Our target is a bacterial acyl-CoA thioesterase, an enzyme that cleaves acyl-CoA into a free acid and coenzyme A. The site we care about spans several strands and their neighbouring loops, where hydrophobic side chains lie among charged ones.

Here is the target sequence: MVAAPFRFRHRVTYAECTVGNHVYYARYLDILEQARGEFFRAAGVPLAELQAQDVIFPVIEAHLHYEAAARYDDELIIEIVVTELDRLKITFAYGVSNARNQIILTGRTRHVCANSEEKPKRMPPEVCHRLQAAFASPAPTATAPPTAPLARRVPKLPC

And here is the starting design, a helical minibinder of 86 residues: GRTEPLTDFEPMVIIYKMFDWAEERAEAGLPGATQAQLDAVMEMSDEDWERLTDRLAEVAQRAREETDDIEEVYRRLIDAIVEFLQ

Structure prediction before any mutation:
Amino acid sequence: MVAAPFRFRHRVTYAECTVGNHVYYARYLDILEQARGEFFRAAGVPLAELQAQDVIFPVIEAHLHYEAAARYDDELIIEIVVTELDRLKITFAYGVSNARNQIILTGRTRHVCANSEEKPKRMPPEVCHRLQAAFASPAPTATAPPTAPLARRVPKLPC
Amino acid sequence: GRTEPLTDFEPMVIIYKMFDWAEERAEAGLPGATQAQLDAVMEMSDEDWERLTDRLAEVAQRAREETDDIEEVYRRLIDAIVEFLQ
């Protein structure tokens, strides 16, 4: 069974825009962070609960490609696909489009599992299994940016 | 090599990148840790994991002081894993 992609909707606020009425490039990282938080919640492992178990996911890589401007009051659709997952790491690919299906941005972030002192921590197996069960490789919407051209075979998911 | 101490974040990044490198090498049959040894690391107790990763952070710090060759740093970390598992 192929699960639908995780989607998050964001209404561009005035505070996110430059004087030229487009989203300032760095604000996309904050928008993607919000979408990731909702992804973890939908997977049944909200980040706040993981933090209470001394599990955090610092970002060690972020790559964004800006395709078109988004403007005040635009509705953005952020799609998330997990492209790598094991007990040490999780990697996300993002597609961001507007209500007219124009591609706004594509991106990728890589996160590692750590404790609050930023020391290496193995993801608890039950957390990894929850993320694995929520794992999806759906195609983006017809105009959504491609996930990385990862020919992701059945990934090795050694939870 | 590097003369200033690594921050807590930098050893963690090095260790995780080393694990990626070690997995690729094990899959390719190259020298280093075997897949069985890497699996044992993932299954060890939390106490042993903390002891190992603390040791790996120390090894990373010393290796970076001595060399700019990151693959040599990874090899030393892998050696430390193999030694720890003995």

Every structure and every verdict on binding comes from computation, not measurement.

At the outset, the binder's first helix sets M12, Y16 and F19 against a patch that includes target L88, V112 and P120, while binder D20 pairs with target K89 and R110. The second helix and the following loop offer backbone hydrogen bonds to target R122. From the third helix, D46 and W49 meet that same arginine. Each step adds mutations to the best design so far, the current lead.

We begin with Y16→L/E27→D, whose predicted affinity is similar to the starting design's. In the first helix, leucine still touches target L88 and V112, but gives up tyrosine's contact with P120 and its hydrogen bonds to the backbone of C113 and K121. The shorter acid at position 27 loses its salt bridge to target K156. Those interactions appear dispensable here, but with nothing gained, the starting design stays.

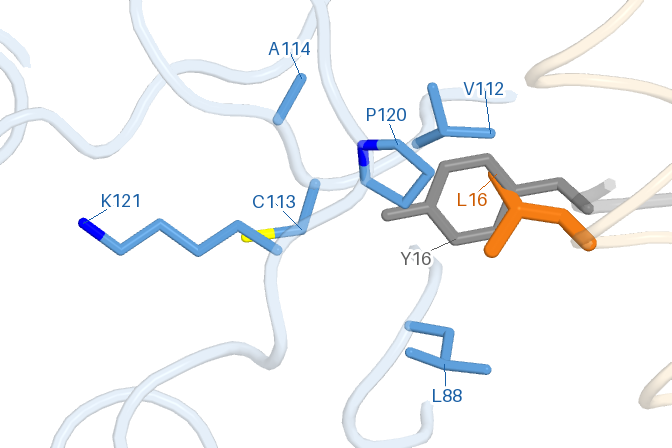
Y16→L near target L88, V112 and P120, with the old side chain gray, the new one orange and target residues blue. These views use one predicted model apiece and draw its polar contacts as dashes; the discussion ignores those that don't recur across predictions.

Through S45→L/T53→W we modify a loop and the third helix, and predicted affinity falls sharply. Position 45 loses its backbone hydrogen bond to target R122. Tryptophan rests on target P120, as threonine does, but binder M12 loses target A114 and E118, and binder Y16 loses its bond to target K121. Perhaps the added bulk displaces the first helix. Neither mutation is kept.

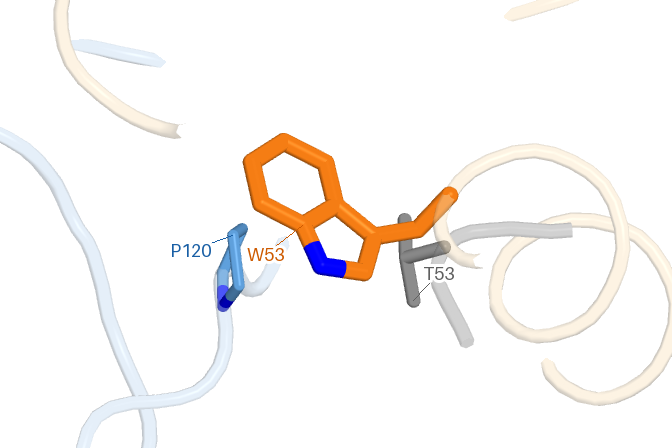
T53→W beside target P120.

The effect of Y16→F/M42→V is to leave modelled binding comparable to the current lead's. Phenylalanine preserves the ring's packing but lacks the hydroxyl that bonds to the target backbone. In the second helix, valine touches target R87 and L88, though the backbone bond to R87 goes. Gains elsewhere, such as binder M12 reaching target P58, may offset the losses. The current lead stands.

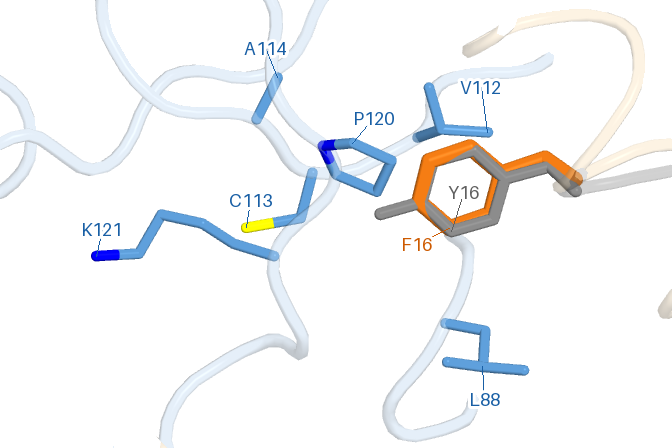
Y16→F among target L88, V112, C113, P120 and K121.

One would expect the next variant, D20→H/W49→Y, to bind far more weakly than the current lead. Histidine forfeits the salt bridges to target K89 and R110. Tyrosine stays against target K121 and R122, but loses tryptophan's packing with L88 and P120 and its hydrogen bond to the P120 backbone. The smaller ring apparently cannot span this surface, although either mutation could be responsible. Both are dropped.

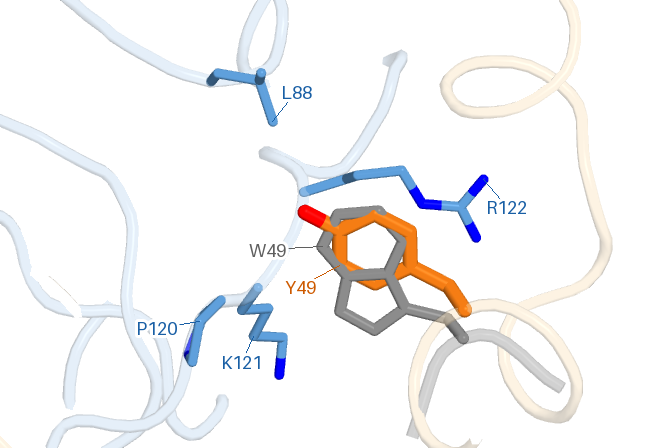
W49→Y with target L88, P120, K121 and R122.

Now consider F19→W/D46→E: predicted binding improves. The aromatic in the first helix still lies on target L88, and the acid in the third still pairs with target R122. A broader ring may cover the leucine better, and a longer acid may reach the arginine more comfortably, but the contacts don't settle it. Binder M12 also gains target P58, while binder E23 comes near the like-charged target D86. This becomes the current lead.

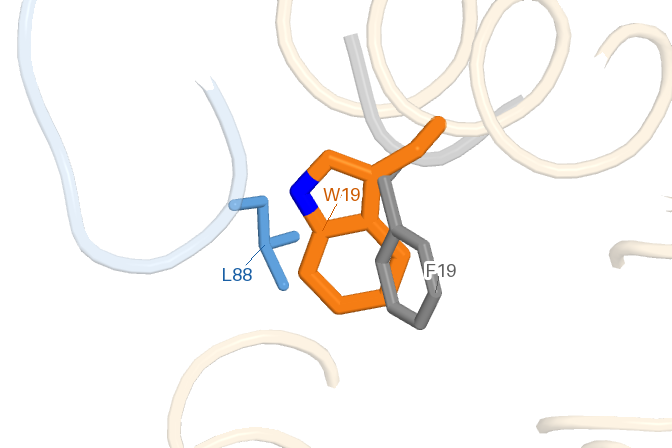
F19→W beside target L88.

For D8→N/Y16→H, computed affinity rises relative to that new lead. Binder D8, in the first helix, only grazes target E117 and E118. Neutral asparagine bonds to the E117 backbone and settles against E118 and K119, plausibly because charge repulsion is relieved. Histidine retains target L88, V112 and the bond to C113, while letting go of P120 and K121. We cannot divide the credit, and both mutations go forward.

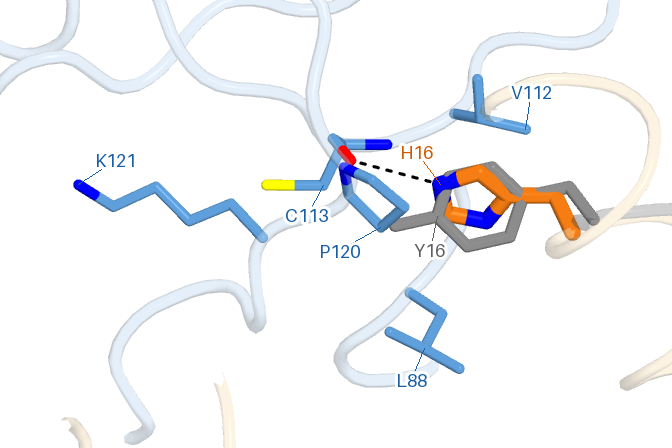
Y16→H among target L88, V112, C113, P120 and K121.

Variant M42→W/D54→K has far lower predicted affinity than the current lead. Tryptophan keeps methionine's contacts with target R87, L88 and R122. In the third helix, however, lysine replaces an acid that pairs with target K119, and binder H16 also loses its bond to target C113. The charge reversal is a natural suspect, though strain from the large ring remains possible. We keep neither.

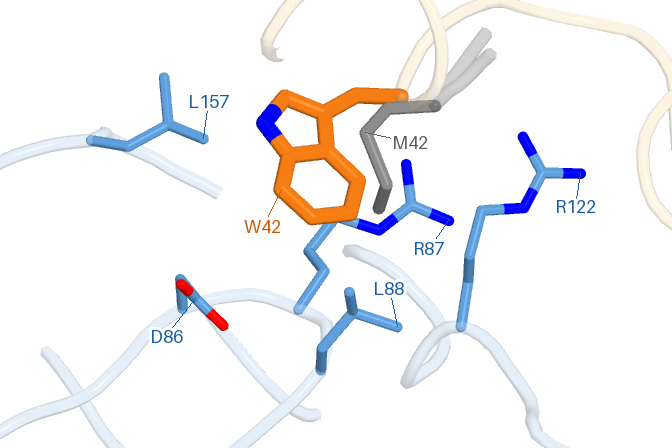
M42→W with target D86, R87, L88, R122 and L157.

With M12→I/E27→Y we alter the first helix, and modelled affinity falls. Isoleucine holds target V112, A114, K119 and P120, but misses P58 and E118, and binder H16 again loses its hydrogen bond. Tyrosine merely brushes target V154. A long, flexible methionine probably fits this spot better than a side chain that branches near the backbone. The current lead remains.

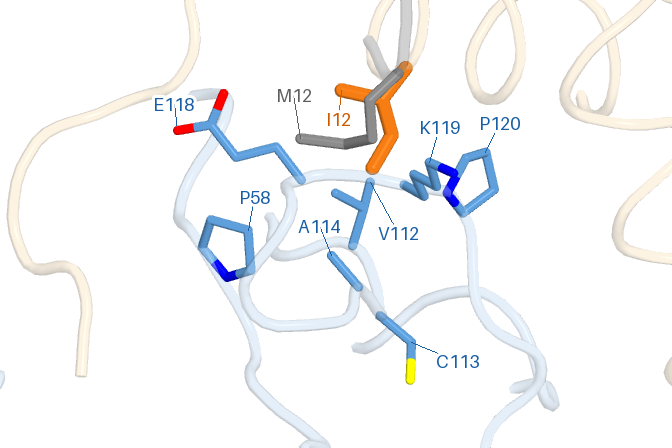
M12→I among target P58, V112, A114, E118, K119 and P120.

The effect of V13→F/E46→R is a large drop in predicted binding. Beforehand, V13 in the first helix sits just within reach of target I60, and binder E46 pairs with target R122. Afterwards the binder cannot be placed reliably, so we have no new contacts to read. Arginine facing arginine would plausibly repel, and phenylalanine might crowd the interface. This pair is discarded.

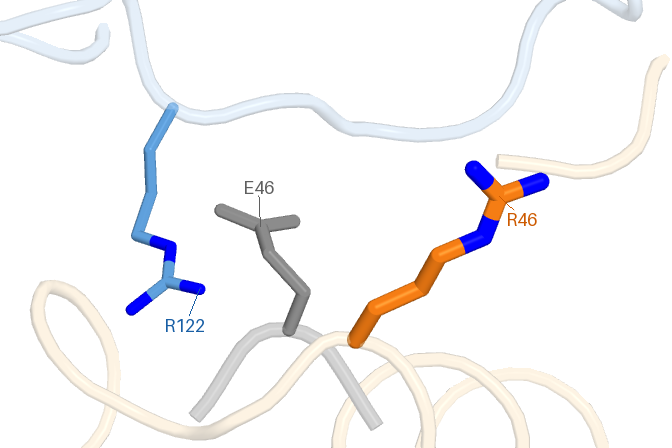
E46→R near target R122, with the variant laid onto the earlier design's pose.

We would expect E46→W/D54→S to bind more weakly than the current lead. The third helix surrenders its salt bridges to target R122 and K119: tryptophan only skims the arginine, and serine finds no lasting partner. A new pairing of binder E23 with target K89 apparently cannot compensate. This suggests that the target's basic loop favors acids opposite it, and we retain both.

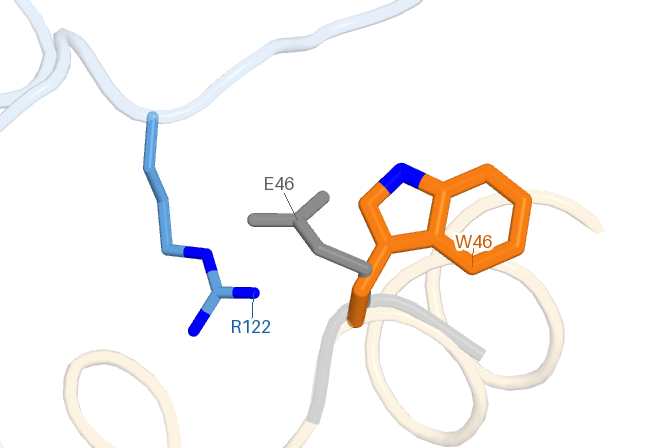
E46→W beside target R122.

Next comes D20→G/E43→L, and predicted binding holds. Glycine abandons the salt bridges to target K89 and R110, while position 43, in the second helix, stays at the fringe of the site. Binder E23 picks up target K89, which may cushion the loss. That hints that W49→Y is the costlier half of the earlier D20→H/W49→Y step, though histidine and glycine need not behave alike. The current lead is unchanged.

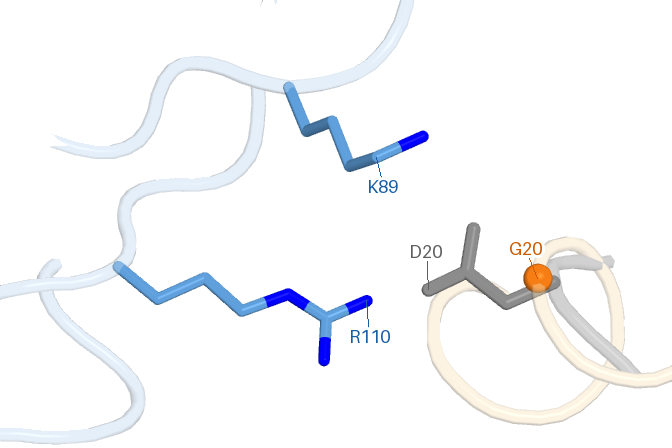
D20→G with target K89 and R110.

For E23→A/E27→M, computed affinity falls below the current lead's. Alanine removes the acid near target D86, which ought to ease repulsion, and position 27 has no stable partner before or after. Binder M42 loses its packing with target R87, but the contacts offer little explanation. Both glutamates stay in the first helix.

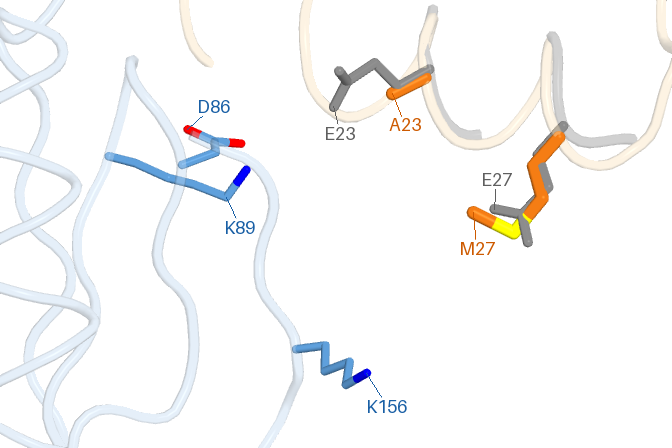
E23→A/E27→M with target D86, K89 and K156.

Variant W19→F/M42→Y has lower predicted affinity than the current lead. Phenylalanine still meets target L88, with a smaller ring. Tyrosine preserves the backbone bonds at position 42 and the contact with L88, but trades packing against target R87 and R122 for L157. Either change could loosen the fit around the leucine, and neither is adopted.

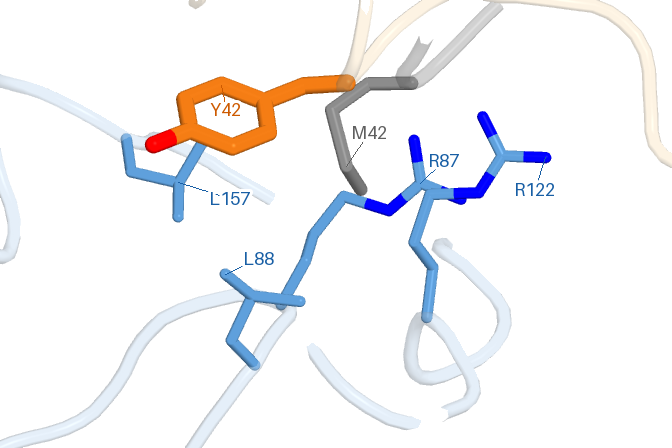
M42→Y with target R87, L88, R122 and L157.

Through H16→Y/K17→R we change neighbours in the first helix, and modelled affinity holds steady. Tyrosine recovers target P120 and the bond to K121, and arginine bonds to the backbone of target I60. Meanwhile, binder M12 loses target A114, and binder V41 its bond to target R122. Since tyrosine returns without evident cost, D8→N may explain the earlier gain, although the arginine clouds that comparison. We stay with the current lead.

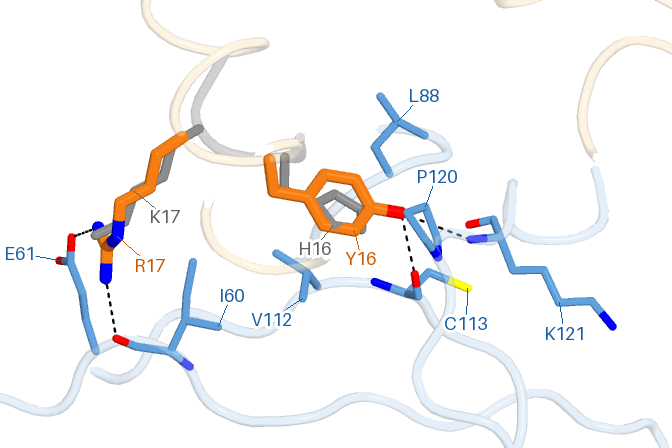
H16→Y/K17→R with target I60, L88, V112, C113, P120 and K121.

The effect of K17→R/I81→M is predicted binding comparable to the current lead's. Where lysine hardly reaches target I60, arginine bonds to its backbone and forms a salt bridge with target E61. Position 81, in the fourth helix, makes no lasting target contact either way. The new polar interactions may only repay the cost of shedding water, and the pair is not carried forward.

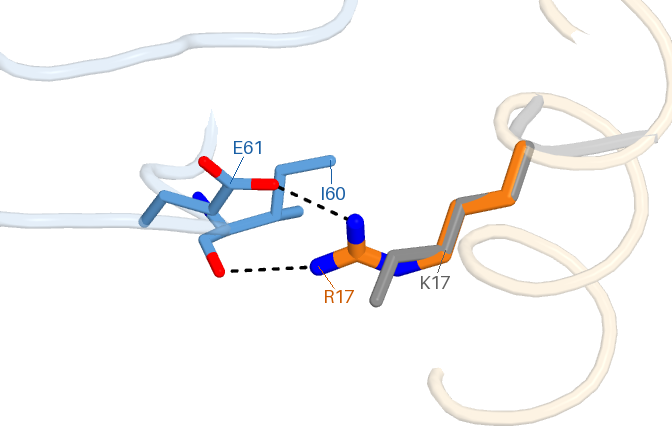
K17→R with target I60 and E61.

The best design overall therefore carries D8→N/Y16→H/F19→W/D46→E. It is predicted to bind far better than the start, with a confidently modelled interface.

Here is its sequence: GRTEPLTNFEPMVIIHKMWDWAEERAEAGLPGATQAQLDAVMEMSEEDWERLTDRLAEVAQRAREETDDIEEVYRRLIDAIVEFLQ

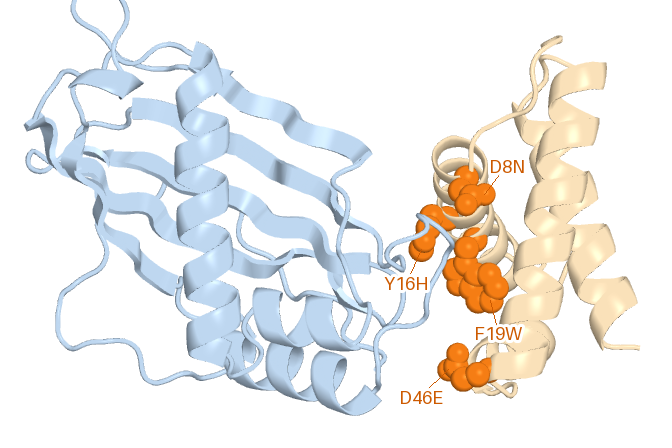
The final complex, with the target pale blue, the binder pale orange and side chains that differ from the start as orange spheres.

So what does this target want from a binder? Bearing in mind that the mutations come in pairs, the predictions favor a hydrophobic core over target L88, V112 and P120, supplied by a flexible methionine at binder position 12, tryptophans at 19 and 49, and methionine at 42. Binder position 16 appears tolerant, accepting histidine, tyrosine, phenylalanine or leucine.

Around that core, they favor neutral asparagine at binder position 8, beside target E117 and E118, and acids at binder 46 and 54, facing target R122 and K119. The binder's backbone around positions 41 to 45 should stay within hydrogen-bonding reach of that arginine. Binder D20 looks replaceable when another acid can reach target K89.

The predictions discourage removing or reversing the third helix's acids, shrinking either tryptophan, putting isoleucine at binder position 12, replacing binder E23 and E27 together with nonpolar residues, or adding bulk at binder positions 42, 45 and 53.